# Substitutions in an antibody Fv against a PaaI family thioesterase

The binder covers a patch of strands and loops near the N-terminus of a PaaI family thioesterase from an Alphaproteobacteria bacterium. Every structure here is a model, and every binding outcome is a prediction drawn from such models, with nothing measured.

Target sequence: MSDAKNTNVPADFPAAFEISDPIDPLETLTGPFYMRTGGPIGEIYLLAEAKHCNTGGSIHGGLLMTMADMALCAACRDGLEGERAITVSLNSEFLSAGFEGDFIVAKAELTRRGRSMAFARCLITAGEKSILSASAVTKRVPRT

Starting Fv: VH: EVQLVESGGGLVQPGGSLRLSCAASGFTLSLYPIHWVRQAPGKGLEWVAAINDALRLIYYADSVKGRFTISADTSKNTAYLQMNSLRAEDTAVYYCSRQGKDGGLYVWGQGTLVTVSS VL: DIQMTQSPSSLSASVGDRVTITCRASQDISSYLAWYQQKPGKAPKLLIYSASTLHSGVPSRFSGSRSGTDFTLTISSLQPEDFATYYCQQGYKWPVTFGQGTKVEIK

Folding the sequences together gives this model.
Amino acid sequence: MSDAKNTNVPADFPAAFEISDPIDPLETLTGPFYMRTGGPIGEIYLLAEAKHCNTGGSIHGGLLMTMADMALCAACRDGLEGERAITVSLNSEFLSAGFEGDFIVAKAELTRRGRSMAFARCLITAGEKSILSASAVTKRVPRT
Amino acid sequence: EVQLVESGGGLVQPGGSLRLSCAASGFTLSLYPIHWVRQAPGKGLEWVAAINDALRLIYYADSVKGRFTISADTSKNTAYLQMNSLRAEDTAVYYCSRQGKDGGLYVWGQGTLVTVSS
Amino acid sequence: DIQMTQSPSSLSASVGDRVTITCRASQDISSYLAWYQQKPGKAPKLLIYSASTLHSGVPSRFSGSRSGTDFTLTISSLQPEDFATYYCQQGYKWPVTFGQGTKVEIK
């Protein structure tokens, strides 16, 4: 009750959410990253903590790019159970700073899926503030 | 092995206070939603409160709002339910449980009995 | 809050019978429904999650199904150890909510 008012996490955020699964070692080290169970693929959540920030107190650009890559790859492989998405290129623009305590949302969407490649874009926000925009090209690879 | 163990139940007078503990082993408690669910003698299951400590999300049943406080201590890997202004209708076995990815409650403790009577 | 209406409140059946318990949600909850078995003096035990997926170690005579907001737990051939109370629970959003329970008695 009182603890909830000290967070930027939306009050109506659904209960059916989880730590990103499967969890890569980098995601374990840099997370916890969350996604909604049964929600939009390519939507990743993080409550920023001190460990996510540079010495100046803003969220590290590398952390934001990690989050974007996760979201972009998820969008690119959506509906493709037997495949992995391998990032070929990722381009980003850092629009404004995020800070400790921000609830960060990365939303990626597929723009095109070809025979061997997929294309997606992503926006990372804190509330209404846009923090990073990105686009990616991924290669479609069989999961082995 | 993933386990939850409740403790802190007992007999208390109306208006009194009690703190329940839910000690977790085999996983990092603060990363998963933890629920308190109670069951009055001979009655069904009633949800009480939930916390996701990593997201600082807390939710209470209307019947306990303002009287109960859920919290977590990462250093002890333990969740707590502080119960104040206790009433006879709070008499129940209290379970803590870990929520899974589909909102189901996968891991349950054995429960701790709280009896509120004069 | 999402209401879960469970029926029947109790039933009696013989060993070997097919038993069906139903649960209706007051709104769409997708497939976010769990079924629990609880024996006297014990914590609830998860049987079914995601409406139809058997939890590890649960006998195959248990099954779950969904039709819209109506959910069904079926025991295909009742065994003596299935004497218990069964609960449904929606996990779609907080607060999670339970049905009132169904007591299954062996004749």

HC and LC mark the binder's heavy and light chains, each numbered sequentially. Initially, CDR-H1 lies against target Ile19 and Pro32, and CDR-H2 covers target Val9, Phe17, Tyr34 and Leu47. CDR-H3 and the light chain meet target Ala15 and Thr37. Each round modifies the running best, beginning with this design.

## Round 1: HC Tyr32Trp/Lys101Ala

HC Tyr32 rests against target Ile19, while HC Lys101 contacts target Glu18 and makes a backbone hydrogen bond to Thr37. Predicted binding after these substitutions is weaker, so the starting design stays. The variant has no reliable pose, leaving it unclear whether the larger ring or the lost lysine is responsible.

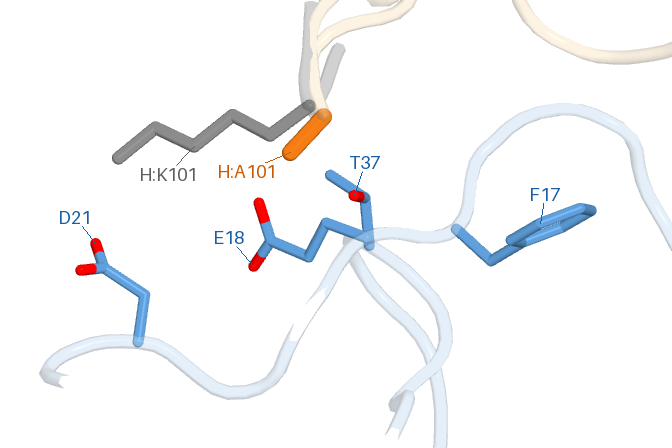
HC Lys101Ala is overlaid on the earlier pose near target Glu18 and Thr37, with the old side chain gray, the new one orange and target residues blue. Each close-up shows one of several predicted models, with close polar atoms joined by dashes; a bond that most other predictions lack is treated as absent in the text.

## Round 2: HC Leu31Arg/Asn52Lys and LC Tyr92His

HC Leu31 contacts target Ile19 and Pro32, and its backbone bonds to Tyr34. HC Asn52 grazes target Phe17 and Tyr34, and LC Tyr92 skims target Pro14 through Ala16. On this prediction, the trio would make binding weaker, and it is dropped. The pose is again uncertain, though placing positive charges against a largely hydrophobic surface could plausibly be costly.

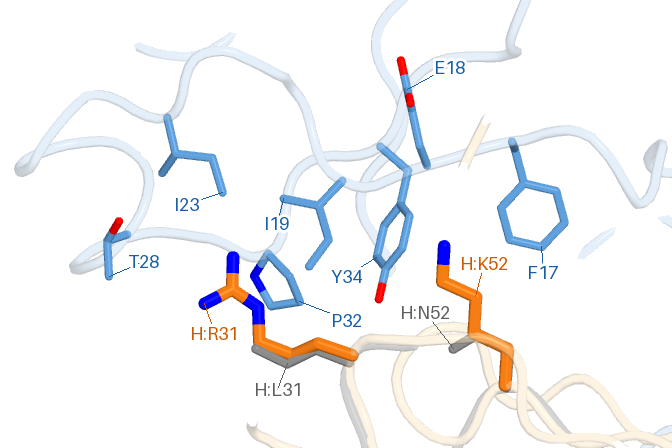
HC Leu31Arg/Asn52Lys is overlaid on the earlier pose near target Phe17, Ile19, Pro32 and Tyr34.

## Round 3: HC Tyr106Ala and LC Gly91Ala/Tyr92Asp

HC Tyr106 has no lasting target contact, and the two CDR-L3 residues only brush the target around Ala16. Once these substitutions are made, the modeled interaction is greatly strengthened, and this becomes the running best.

LC Ala91 and Asp92 form backbone-to-backbone hydrogen bonds with target Ala16 and Ala15, respectively, and LC Asp92 adds a salt bridge to target Arg36. HC Gln99 and LC Trp94 gain bonds to the target backbone at Phe17 and Pro14, while HC Lys101 loses its earlier interactions. CDR-L3 seems to sit better along this stretch, but no single substitution can be credited.

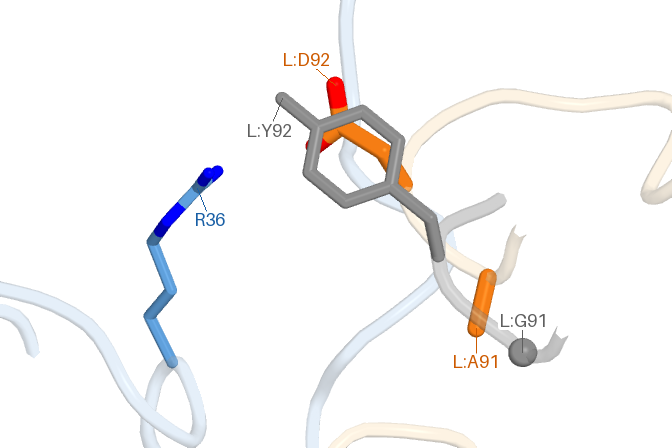
LC Gly91Ala/Tyr92Asp is shown with target Arg36.

## Round 4: HC Ala54Gln

HC Ala54, in CDR-H2, now only just reaches target Pro32, Tyr34, Leu47 and Glu49. Predicted affinity after Ala54Gln stands above that of the running best, so it is carried forward. Glutamine lies against target Pro32 and Tyr34 and hydrogen-bonds to Glu49. A slender chain with a polar tip probably suits this partly hydrophobic, partly charged site.

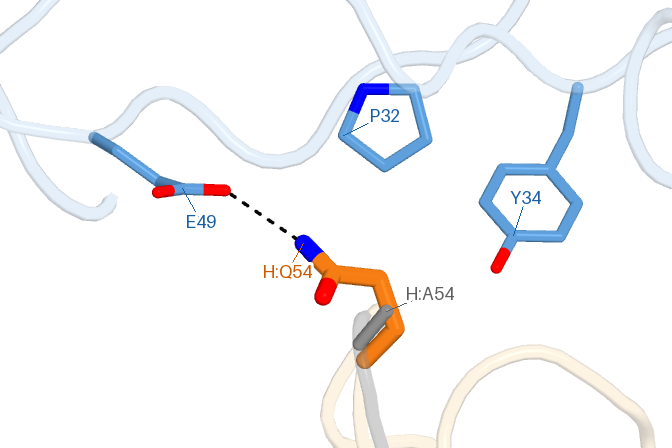
HC Ala54Gln is shown with target Pro32, Tyr34 and Glu49.

## Round 5: HC Asn52Val

HC Asn52 sits against target Phe17. Variant Asn52Val is predicted to be roughly affinity-preserving and is set aside. Valine keeps the same contact, suggesting that the amide is dispensable.

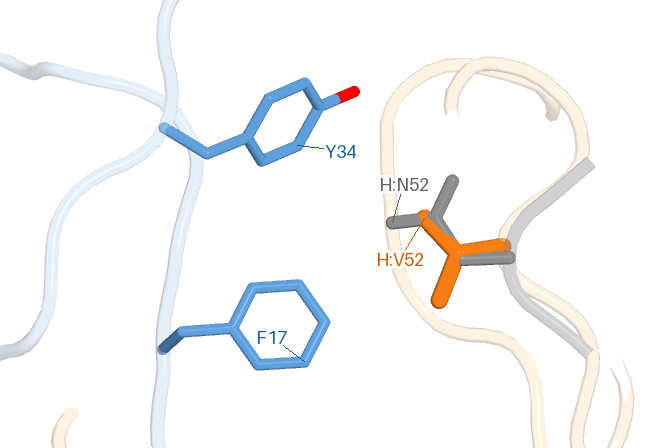
HC Asn52Val is shown with target Phe17 and Tyr34.

## Round 6: HC Leu55Phe/Gly100Glu

HC Leu55 nestles among target Phe17, Tyr34 and Phe103, while HC Gly100 in CDR-H3 grazes target Phe17 and Glu18. Applied to this binder, the pair is predicted to be highly detrimental to binding and is discarded.

HC Phe55 reaches target Val9, Phe13 and Leu47 but leaves Phe17, and HC Glu100 makes little contact. The bonds from HC Asp102 to target Thr37 and from LC Trp94 to target Pro14 disappear, although new contacts form elsewhere. The ring may shift the binder, or the acid may be unwelcome near target Glu18.

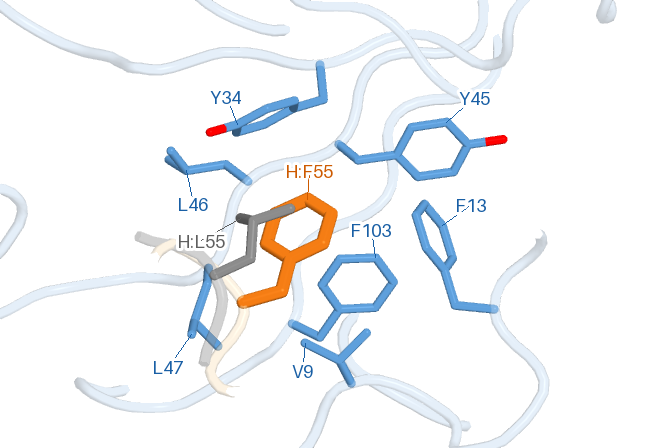
HC Leu55Phe is shown with target Val9, Phe13, Tyr34, Leu47 and Phe103.

## Round 7: HC Leu57Ile/Gly100Asn/Lys101Arg

HC Leu57 fits against target Val9, Phe13 and Phe103, while HC Gly100 and Lys101 lightly touch target Glu18. Computed binding after these substitutions is much weaker, so none is kept. With no dependable pose, contacts cannot explain the loss. Altered branching at HC 57 or lost glycine flexibility at HC 100 could contribute.

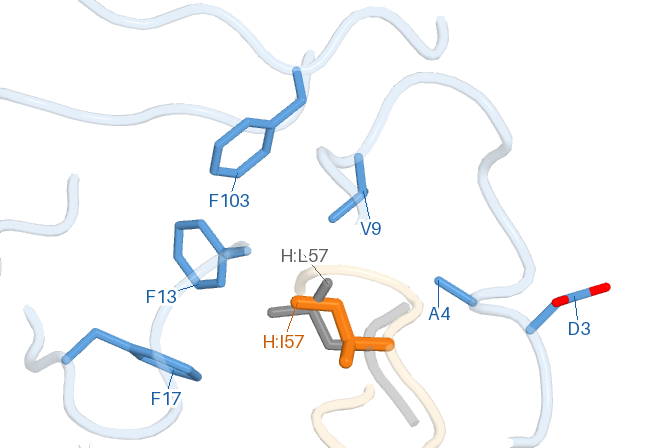
HC Leu57Ile is shown with target Val9, Phe13, Phe17 and Phe103.

## Round 8: LC Tyr32Ile

LC Tyr32, in CDR-L1, contacts target Ala16 and Arg36 through Gly38, and bonds to the backbone of Thr37 and Gly39. On this prediction, Tyr32Ile would make binding about the same, and the running best stands. Isoleucine retains only target Gly38, and the LC Asp92 salt bridge disappears. Those lost interactions apparently contribute little overall.

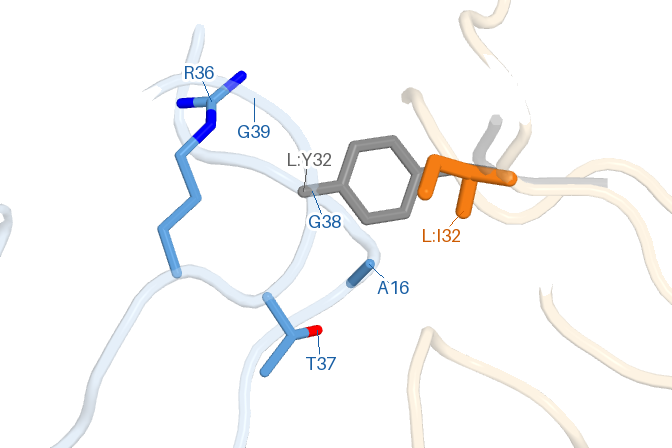
LC Tyr32Ile is shown with target Ala16 and Arg36 through Gly39.

## Round 9: HC Tyr59Phe

HC Tyr59, in CDR-H2, skims target Met1, Val9 and Phe13. Once Tyr59Phe is made, the modeled interaction is essentially preserved, and the substitution is not adopted. The ring stays peripheral, while HC Lys65 gains contact with target Asp3. The hydroxyl seems unnecessary.

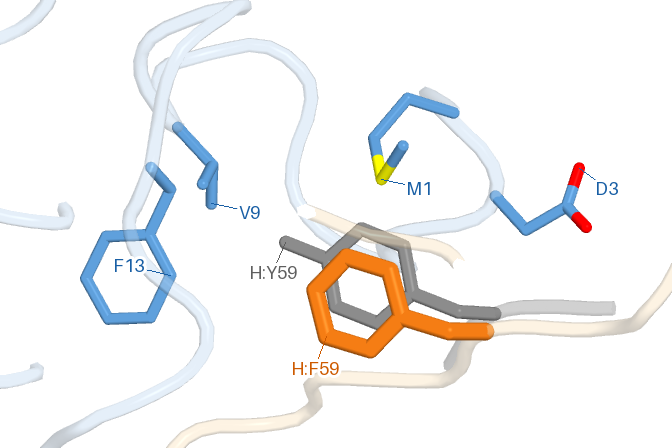
HC Tyr59Phe is shown with target Met1, Asp3, Val9 and Phe13.

## Round 10: LC Ser50Asn

LC Ser50, in CDR-L2, makes no persistent target contact. Expected affinity after Ser50Asn stands about level with that of the running best, so serine stays. Asparagine just brushes target Gly38, probably too lightly to matter.

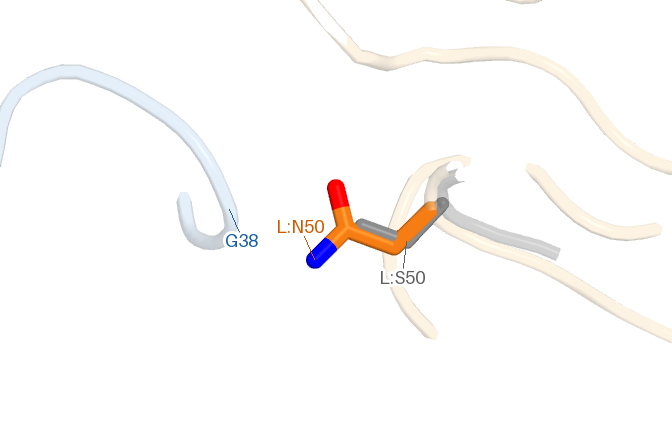
LC Ser50Asn is shown with target Gly38.

## Round 11: HC Ile58Pro/Tyr59Glu and LC Asp92Gly

HC Ile58 and Tyr59 graze the target's N-terminal segment, while LC Asp92 bonds with target Ala15 and Arg36. This variant is predicted to be strongly affinity-lowering and is dropped.

HC Pro58 contacts target Lys5, and HC Glu59 forms a salt bridge with it, but LC Gly92 loses both of the aspartate's interactions. Since losing the Arg36 bridge is tolerated in round 8, the missing backbone bond is a likelier cause. Proline could also distort CDR-H2.

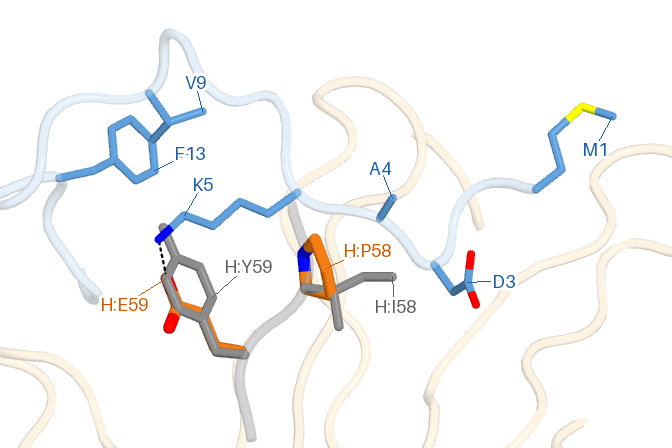
HC Ile58Pro/Tyr59Glu is shown with target Met1, Asp3, Lys5 and Phe13.

## Round 12: HC Asn52Val and LC Tyr32Ile

HC Asn52 contacts target Phe17, and LC Tyr32 covers the target around Thr37. Applied together, these individually neutral substitutions are predicted to be beneficial for binding, giving a new running best. HC Val52 keeps target Phe17, LC Ile32 touches target Gly38, and the Arg36 bridge is lost again. These contacts match the single variants and do not explain the gain.

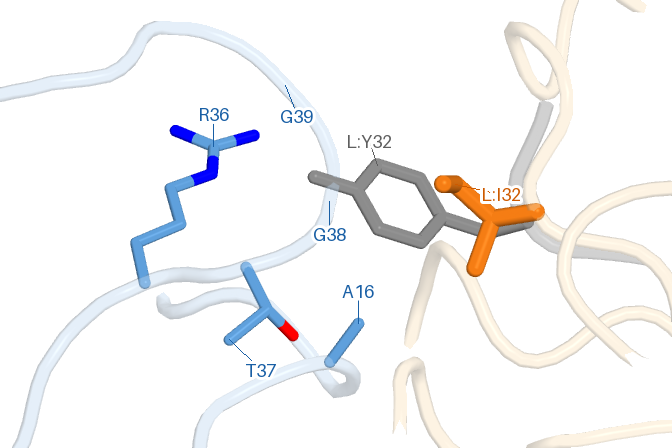
LC Tyr32Ile is shown with target Ala16, Arg36, Thr37 and Gly38.

## Round 13: HC Gln99Tyr

HC Gln99, in CDR-H3, hydrogen-bonds to the backbone of target Ala15 and Phe17. Predicted binding after Gln99Tyr is weaker, so glutamine stays. Tyrosine leans on target Ala16 without those bonds. LC Ala91 takes over the Ala15 backbone bond from LC Asp92, and HC Asp102 releases target Thr37. An amide, able to donate and accept hydrogen bonds, probably suits this backbone better than a bulky ring.

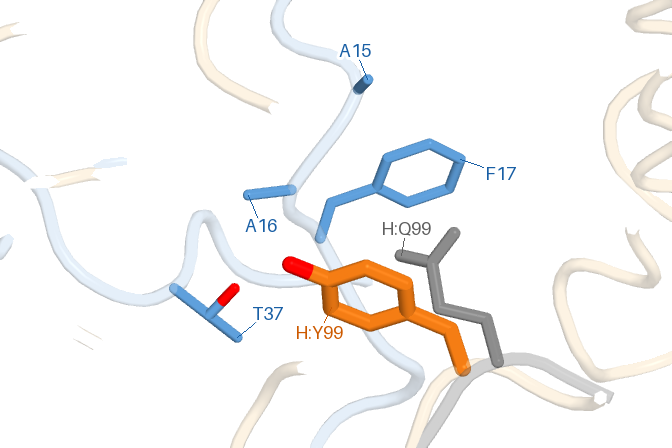
HC Gln99Tyr is shown with target Ala15, Ala16, Phe17 and Thr37.

## Round 14: HC Leu31Phe/Leu57His and LC Ile32Val

HC Leu31 contacts target Ile19 and Tyr34, HC Leu57 meets target Val9, Phe13 and Phe103, and LC Ile32 touches target Gly38. On this prediction, the combination would make binding much weaker, and it is discarded.

Those contacts persist, with HC Phe31 adding target Pro32 and HC His57 adding target Ala4. However, HC Asp102 now approaches target Glu18. That repulsion, or a polar histidine in a hydrophobic cluster, may account for the loss.

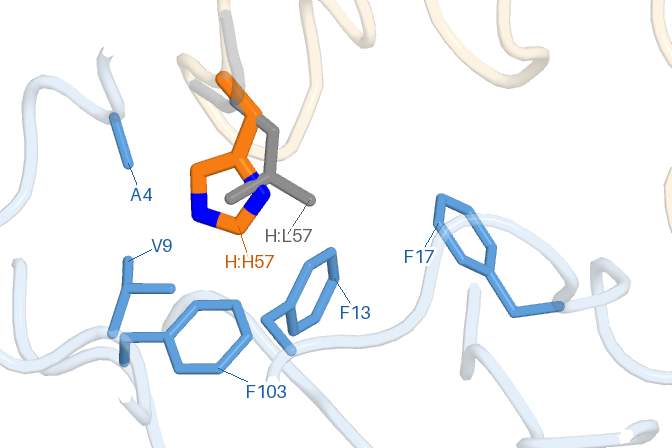
HC Leu57His is shown with target Ala4, Val9, Phe13 and Phe103.

## Round 15: LC Ala91Arg

LC Ala91 bonds backbone-to-backbone with target Ala16. Once Ala91Arg is made, the computed interaction is roughly preserved, and the running best is unchanged. The bond survives, presumably because it needs no particular side chain. Losing heavy-chain contacts with target Lys5, Ala15 and Thr37 brings no clear penalty.

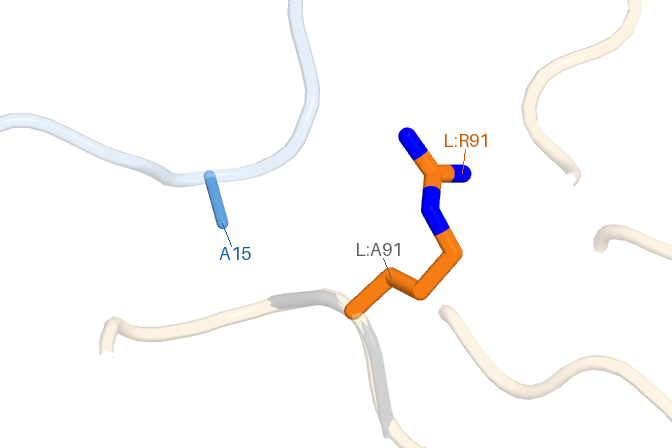
LC Ala91Arg is shown with target Ala15.

## Round 16: HC Gln54Tyr

HC Gln54 contacts target Pro32 and Tyr34 and bonds to Glu49. Predicted affinity after Gln54Tyr stands below that of the running best, so glutamine remains. Tyrosine keeps these partners and HC Asp102 gains a bond to target Gly38, but HC Leu55 loses target Phe17. As in round 6, added bulk may pull CDR-H2 away from that ring.

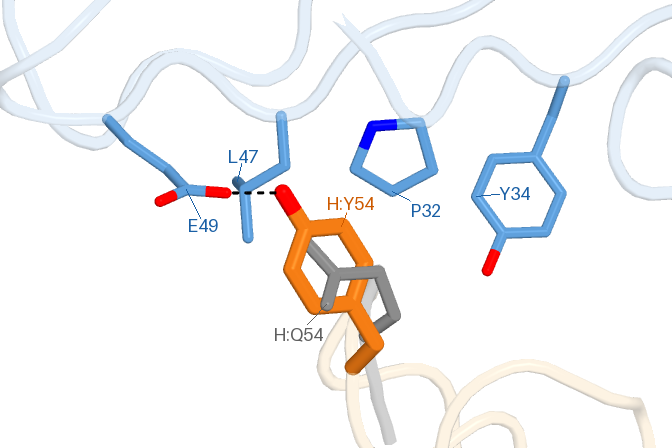
HC Gln54Tyr is shown with target Pro32, Tyr34, Leu47 and Glu49.

## Round 17: HC Leu31Ile/Leu57Gly

HC Leu31 meets target Ile19 and Tyr34, and HC Leu57 sits against target Val9, Phe13 and Phe103. This variant is predicted to be strongly affinity-lowering and is dropped.

HC Ile31 keeps its partners and adds target Pro32, whereas HC Gly57 only grazes target Val9. HC Leu55 picks up target Phe13, but contacts from HC Ile58 and LC Trp94 are lost. The vacated hydrophobic site is the likelier cause, although neither substitution is tested alone.

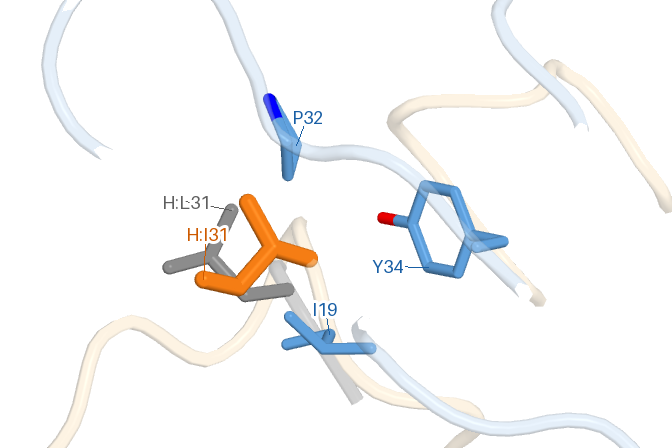
HC Leu31Ile is shown with target Ile19, Pro32 and Tyr34.

## What this target wants from a binder

The overall best comes from round 12 and carries HC Asn52Val/Ala54Gln/Tyr106Ala and LC Tyr32Ile/Gly91Ala/Tyr92Asp. Its interface is confidently modeled, and its predicted binding is far stronger than at the start.

Final Fv: VH: EVQLVESGGGLVQPGGSLRLSCAASGFTLSLYPIHWVRQAPGKGLEWVAAIVDQLRLIYYADSVKGRFTISADTSKNTAYLQMNSLRAEDTAVYYCSRQGKDGGLAVWGQGTLVTVSS VL: DIQMTQSPSSLSASVGDRVTITCRASQDISSILAWYQQKPGKAPKLLIYSASTLHSGVPSRFSGSRSGTDFTLTISSLQPEDFATYYCQQADKWPVTFGQGTKVEIK

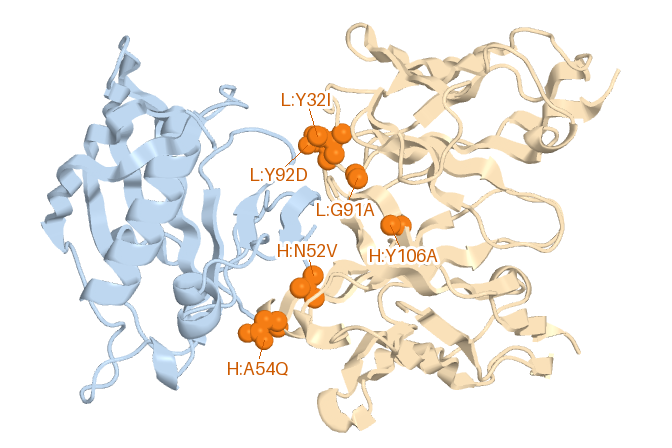
The final complex shows the target in pale blue, the binder in pale orange and the side chains changed from the start as orange spheres.

The predictions favor hydrogen bonds to the target backbone from Pro14 to Phe17, supplied by LC Ala91, Asp92 and Trp94 and the amide of HC Gln99. They also favor aliphatic side chains on the hydrophobic surface: HC Leu31 on target Ile19, HC Val52 and Leu55 on target Phe17, and HC Leu57 among target Val9, Phe13 and Phe103. The gain from HC Val52 appears only alongside LC Ile32. At HC 54, glutamine reaching target Glu49 is preferred to alanine or tyrosine.

The models argue against tyrosine at HC 54 or 99. Every variant replacing HC Leu31, Leu55, Leu57 or Gly100 also fares worse, though always with other substitutions present. LC 50 and 91 and the HC 59 hydroxyl allow some freedom. The salt bridge to target Arg36 appears dispensable, and extra contacts at the edges do not seem to compensate for disturbing the backbone bonds or hydrophobic center.